Substitutions in a minibinder against a phosphomevalonate dehydratase small subunit-like protein

The target is the phosphomevalonate dehydratase small subunit-like domain-containing protein from the Bacteroidota/Chlorobiota group.

Target sequence: MKNFNVRKIVRGNVSGEAVVLPGSFSFLGDVDMNTSEIISADSPEKGNFIKDKILIYKDTKGSSGGMVVLMTMAKKGIAPKAIATVKPVDYNLAEGAILTKVPFVCEPDGDILNEIKTGDFVYFNSDEGIISVD

Starting binder sequence: MEDSIEEGLKHFEKKEKLIDKYADLREKIQKRKGATKAEIKELKELRKKINSSFSLEYVIEYIKKQ

Backbone model:
């Protein structure tokens, strides 16, 4: 059982399968917003889907695409279940998460990208500011 | 205060119609497997309009209340 303290951005308690990306992620460029498929050629998770996943990555790349894509995906019913980033909040993505009520946290107090693996079942408790994995 | 919460709701309402248009256009382009130059321009304009309503102050206040 491993717990990480996190900074709360958008509250919500969910649980589910993690998709973990080792670096930066661009909602505008790295995912197909009509299917939720990761499409970037250099991604180790290319071909995986982020719909209903606990999406965990380092930071959001690109300055203004996160809100538009997250809101579009949410309207289509294919948004991630929750989002965690290692680096501090991207405010454009945060606005999208606020408006779509997608739980969002950042700045975990441990090496979350190496301690959680894609496919792990994660307990995301942004109300308490905790992420847990077995 | 209550102004920032009501402002958030108004903010969402303004964006929702633009997001609908954006999502529909992206789906049309995907089904056809191609975009015209006019459609690419329209996507860029819609994204610009959606992002121009971004409110950093609203987001900061929301996060403070978490």
């Amino acid at each position: 059982m491993k717990n990480f303290n996190v900074r709360k951005i958008v509250r919500g308690n969910v649980s589910g399968e993690a998709v973990v990306l080792p670096g930066s992620f661009s909602f505008l460029g790295d995912v197909d917003m009509n299917t939720s498929e990761i499409i970037s050629a250099d991604s180790p998770e290319k071909g995986n889907f982020i719909k209903d996943k606990i999406l965990i990555y380092k930071d959001t790349k690109g300055s203004s695409g996160g809100m538009v894509v997250l809101m579009t995906m949410a309207k289509k019913g294919i948004a991630p279940k929750a989002i965690a980033t290692v680096k501090p909040v991207d405010y454009n993505l945060a606005e999208g998460a606020i408006l779509t009520k997608v739980p969002f946290v950042c700045e975990p107090d441990g090496d979350i990208l190496n301690e959680i693996k894609t496919g792990d079942f994660v307990y995301f408790n942004s109300d308490e500011g905790i992420i847990s994995v077995d | 205060m209550e102004d920032s919460i009501e402002e958030g709701l108004k903010h969402f309402e303004k964006k929702e119609k633009l997001i609908d248009k954006y999502a529909d256009l992206r789906e049309k382009i995907q089904k056809r497997k191609g975009a015209t130059k006019a459609e690419i321009k329209e996507l860029k304009e819609l994204r610009k309009k959606i992002n121009s309503s971004f409110s950093l102050e609203y987001v900061i206040e929301y996060i403070k209340k978490q």

All structures here, and the effect of every sequence change, come from prediction rather than measurement.

We begin with A23I+E27K+V59Y on the binder; relative to the starting design, predicted binding deteriorates sharply. Originally, binder A23 grazes target T72 and K76, E27 forms a salt bridge with that lysine, and V59, in helix 3, rests on target Y91, E95 and I98. The variant cannot be placed reliably, so charge repulsion at 27 and crowding at 23 or 59 are only plausible explanations. The starting design remains the template, the best design so far, on which the next step builds.

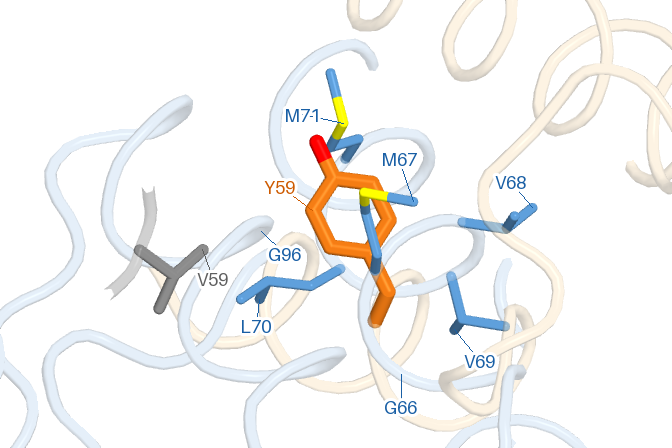
V59Y, with the variant laid onto the earlier pose near target M67, V68 and M71; the old side chain is gray, the new one orange and target residues blue. Each close-up shows one of several predicted models, with close polar atoms joined by dashes; the text follows the consensus of the predictions, so the two can differ.

A23I+Q66I on the binder brings predicted binding down against the template. The terminal Q66 hydrogen-bonds to target K8 and R11, partly through its backbone. Isoleucine keeps that backbone but has no side-chain amide to offer. With no trustworthy pose, we cannot separate this loss from the added bulk at binder position 23.

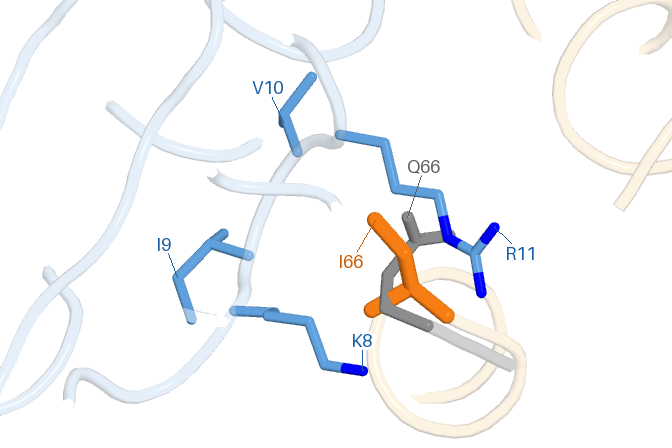
Q66I beside target K8, I9, V10 and R11.

Binding after K15S+Y22V+A23N is predicted to be weaker. In helix 1 of the template, K15 lies along target M67, M71 and L99 and pairs with target E95, while binder Y22 covers target M33, V68 and T72. Shorter side chains would presumably give up both the charge pair and much nonpolar contact, though the new pose is again uncertain.

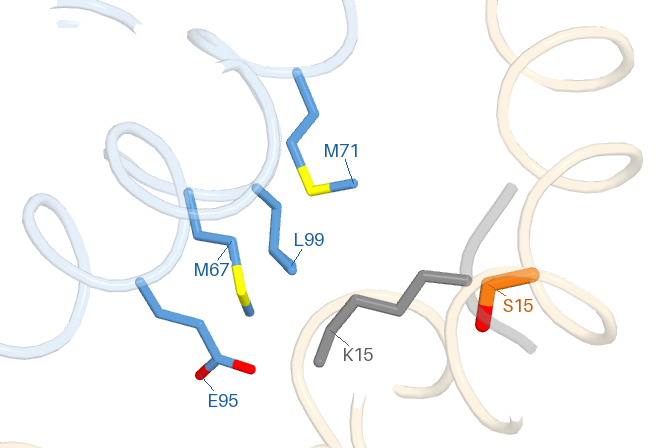
K15S, with the variant laid onto the earlier pose, among target M67, M71, E95 and L99.

The modeled complex suggests that G8S+Q30R+F54H tightens binding, and this becomes the template. Binder G8 has no steady partner, whereas serine hydrogen-bonds to target E95. In the loop after helix 2, histidine trades the phenylalanine's packing on target Y91 and N92 for a hydrogen bond to that same glutamate. Binder R30 gives up the glutamine's bond to target N34 and only brushes D32.

Polar donors suit a carboxylate, but the gain cannot be assigned to one substitution, and the whole pose shifts. Binder F12 moves from target L99 to V68 and T72, and binder K15 leaves target M67 and M71.

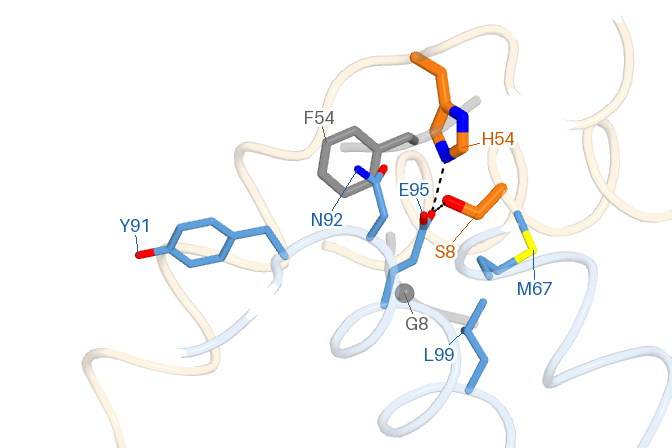
F54H and G8S with target M67, Y91, N92, E95 and L99.

With L9K+N51Q+I60K, predicted binding stays about level with the template, which is kept. Binder position 9 loses a marginal touch on target M71. In helix 2, N51 hydrogen-bonds to the backbone of the target's S63 to G65 loop, which the longer glutamine only skims. Binder K60 lies on target Y91 as isoleucine does, probably through its methylenes. A new salt bridge from binder R30 to target D32 may offset the lost bonds.

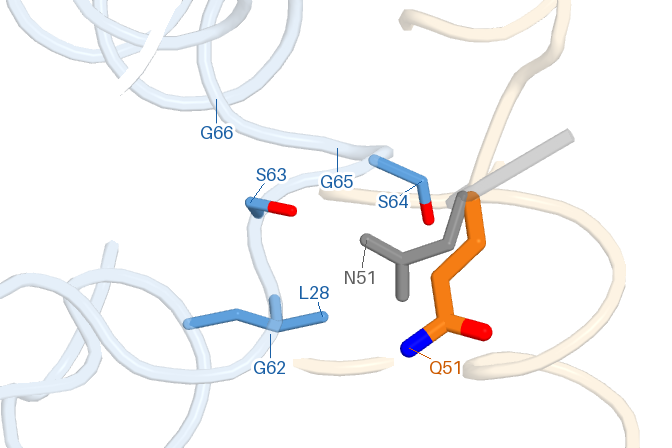
N51Q beside target L28 and the G62 to G66 stretch.

A23F+R30F sends predicted binding far below the template's. Binder A23 just reaches target M33 and N34; phenylalanine packs against target L28 and M33, while binder F30 finds no steady partner. Meanwhile binder I19 loses target M33 and T72, and binder I5 loses target L99. The ring at 23 may be making its own contacts at the expense of the rest of helix 1.

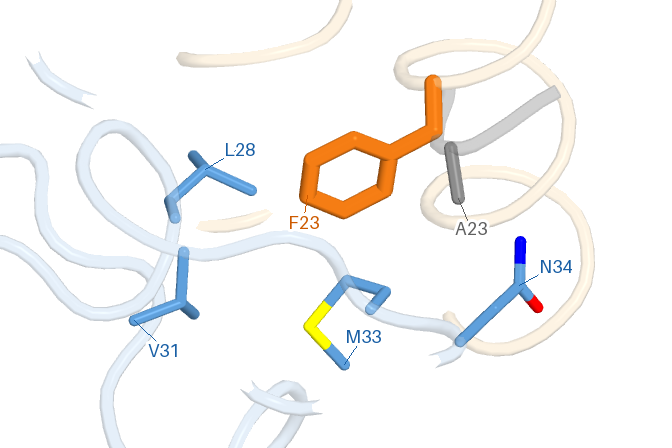
A23F among target L28, V31, M33 and N34.

Binding after E27A+N51Q is expected to be about the same, so the template stands. Alanine removes a binder carboxylate close to target D32, and binder Q51 keeps the backbone hydrogen bond to target S63 but not those to S64 and G65. Relief of repulsion might balance the poorer loop contact, or neither may matter much.

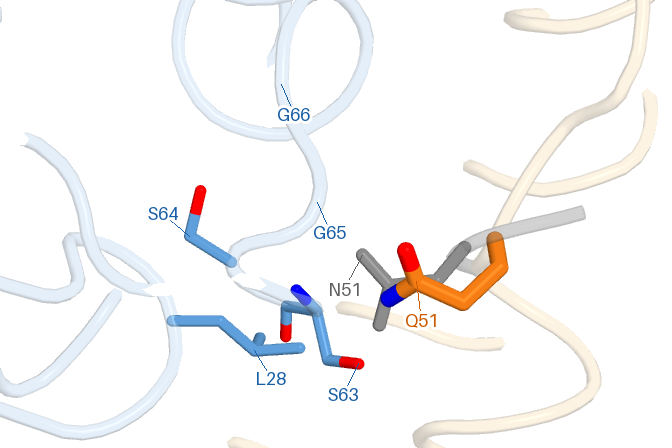
N51Q with target L28, S63, S64, G65 and G66.

The model suggests that K15E+R26K greatly loosens binding. In the template, binder K15 leans on target V68, and binder R26 hydrogen-bonds to the backbone of target G29. Glutamate reverses the charge and shortens the aliphatic stem, while lysine lacks arginine's spread of donors. Either could hurt, but the variant gives no dependable pose to inspect.

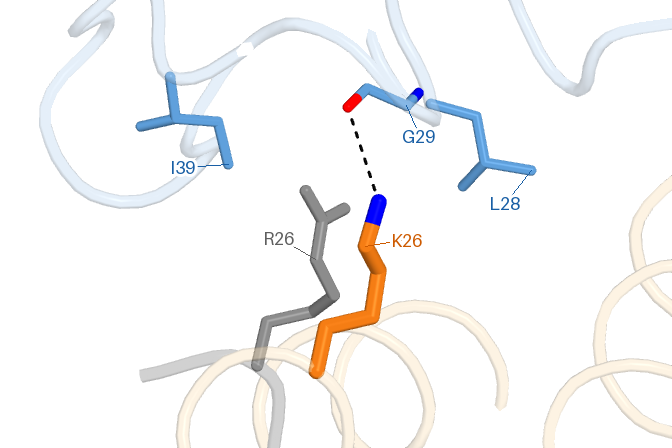
R26K near target L28, G29 and I39.

For L9K+I19A+A35G, predicted binding improves, and all three substitutions enter the template. Binder I19 contacts target M33, V68 and T72, whereas alanine keeps only M33. Neither K9 nor the loop residue G35 of the binder makes steady contact. Elsewhere, binder I50 gains target V68, though binder D20 loses its salt bridge to target K76. A smaller residue at 19 may let the helices settle differently, but its effect is not isolated.

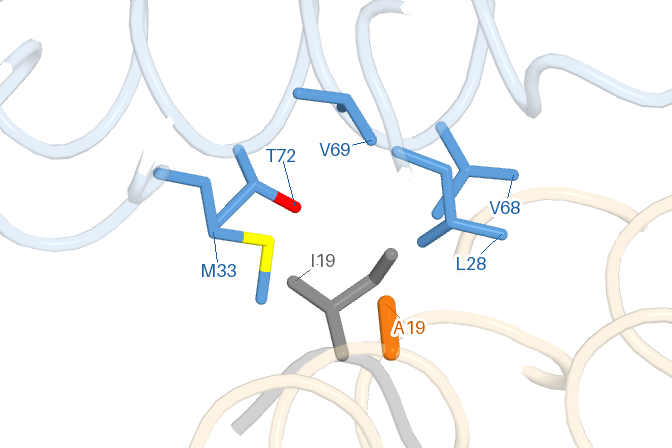
I19A among target L28, M33, V68, V69 and T72.

Y22F+Y58W on the binder takes predicted binding up, and the pair is carried forward. Binder position 22 sits on target L28 with or without its hydroxyl. In helix 3, Y58 hardly reaches target E95 and L99, whereas tryptophan packs against I98 and L99, an aliphatic patch that should suit the broader ring. Neighboring binder V59 also gains contact with target Y91.

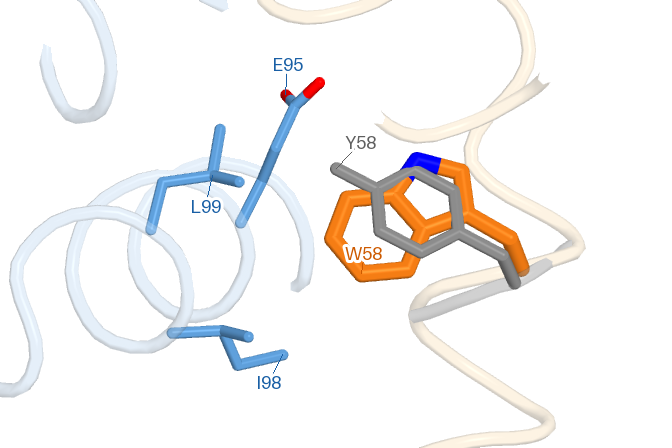
Y58W beside target E95, I98 and L99.

Computed binding after S8D+I60V is essentially the same, and the template is retained. Aspartate at binder position 8 loses the serine's hydrogen bond to target E95, as expected between acids, while binder V60 still rests on target Y91. The pose shifts, with binder H11 now bonding to target E95 and binder F12 returning to target L99. This alternative seating may absorb the loss.

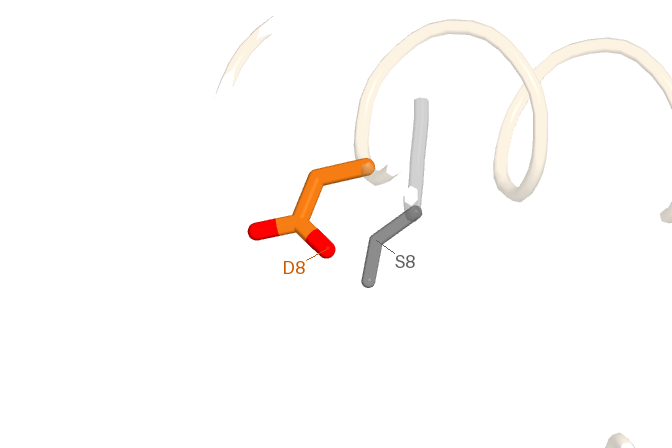
S8D, with the old binder laid onto the new pose and no target residue close enough to be drawn.

The modeled complex suggests that D3K+S53P+I60K does not appreciably change binding, and none is adopted. Binder position 3 has no steady contact with either charge, and proline at 53 grazes target S64 as serine does. Lysine at binder position 60 again preserves the packing on target Y91.

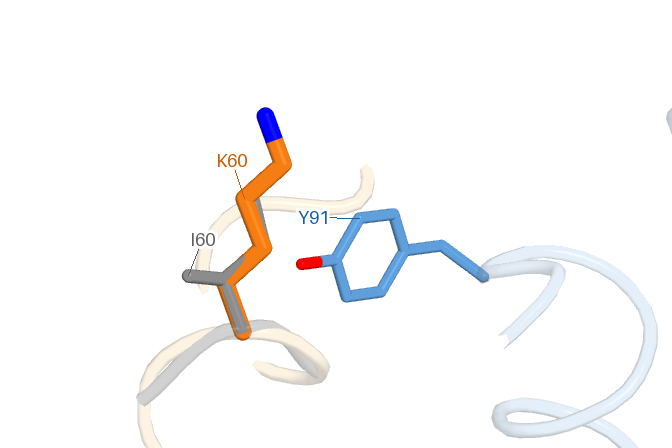
I60K beside target Y91.

With D20L+F22Y+R47K, predicted binding is about unchanged, leaving the template in place. Binder L20 meets target M33 as the aspartate does, and binder Y22 stays on target L28, which K47 contacts more fully than the arginine. That the hydroxyl at 22 can return without evident cost points toward W58 as the source of the earlier gain, although the accompanying substitutions prevent a clean test.

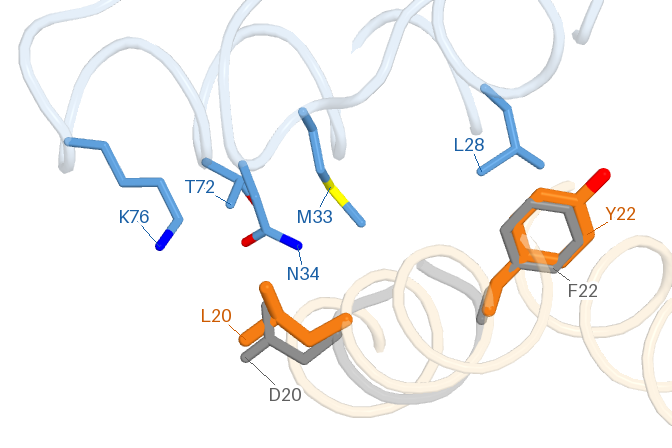
D20L and F22Y with target L28, M33, N34, T72 and K76.

I5V+S8H+E16V on the binder puts predicted binding far below the template's. Locally things look reasonable: V5 packs on target L99, and H8 keeps the hydrogen bond to target E95 while also reaching L99. However, binder V16 exchanges a salt bridge with target K75 for packing on T72, binder F12 loses target V68, and binder H54 loses its bond to target E95. The missing charge pair or the larger residue at 8 may be unsettling these contacts.

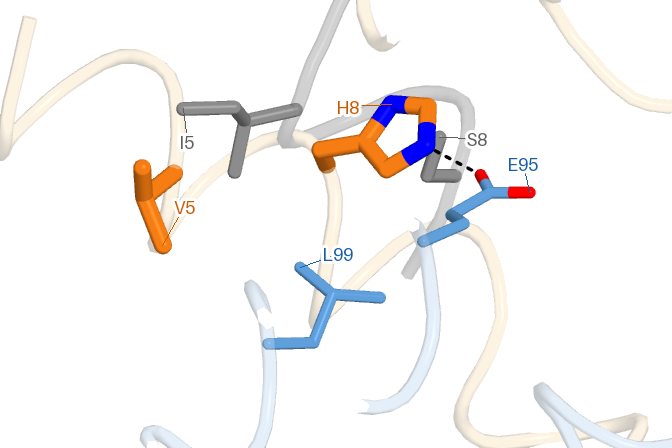
S8H and I5V beside target E95 and L99.

Binding after E16D+Y62V is predicted to be much weaker. Binder D16 still pairs with target K75 and binder V62 still touches target I98, so the direct contacts do not explain the drop. Shorter side chains might pull the binder out of register, which would fit the loss of hydrogen bonds from binder R26 to target V31 and from binder S52 to target S64.

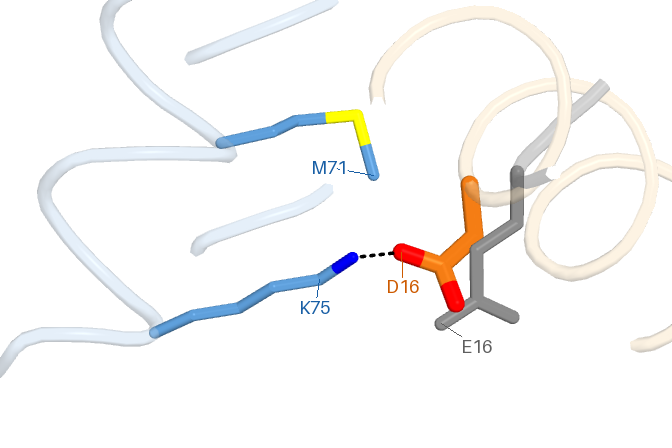
E16D, with the old binder laid onto the new pose, near target M71 and K75.

The model suggests that N51Q+I60K leaves binding much as it is, and the template holds. Binder Q51 replaces a hydrogen bond to the backbone of target G65 with packing on L28, S63 and S64, apparently an even trade. Binder K60 once more lies against target Y91.

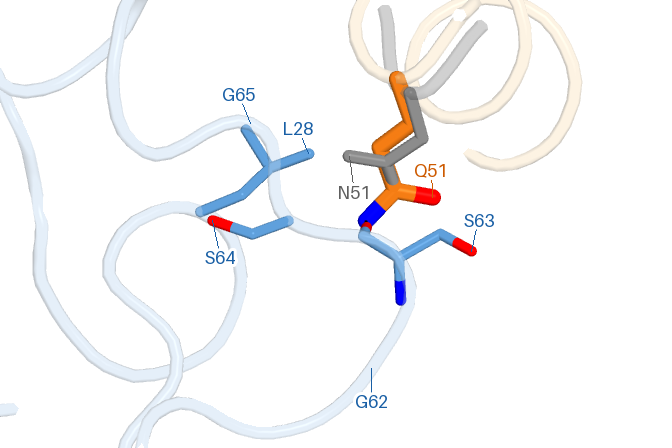
N51Q with target L28 and G62 to G65.

The best design is the template established by Y22F+Y58W. It carries G8S+L9K+I19A+Y22F+Q30R+A35G+F54H+Y58W, has a confidently modeled interface, and is predicted to bind far better than the start.

Final sequence: MEDSIEESKKHFEKKEKLADKFADLREKIRKRKGGTKAEIKELKELRKKINSSHSLEWVIEYIKKQ

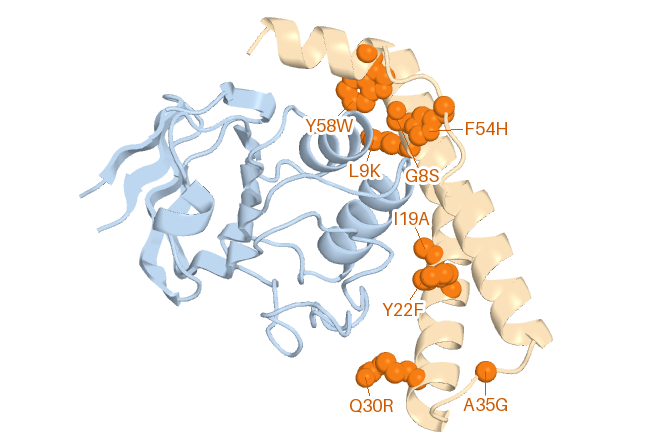
The whole final complex, with the target pale blue, the binder pale orange and side chains that differ from the start as orange spheres.

The predictions favor a binder that covers the target's nonpolar surfaces and supplies partners for the polar groups around them. Binder F12 lies on target M67, V68, M71 and T72, while an aromatic residue at binder position 22 joins I50 on target L28. Large rings at binder positions 58 and 62 cover the target's I98 and L99 patch, and binder L56, V59 and I63 gather around target Y91. Among the polar contacts, the favored arrangement has binder S8 and H54 bonding to target E95, a glutamate at 16 reaching target K75, and an arginine at 26 bonding to the backbone of target L28 and V31. Binder Q66 holds target R11 at the far end.

Alanine is favored at binder positions 19 and 23, facing target M33, whereas 51 accepts asparagine or glutamine and 60 accepts isoleucine, valine or lysine. The predictions argue against enlarging binder positions 23 or 59, shortening 16 or 62, and replacing K15 or R26, with the caution that each of these changes is seen only alongside others.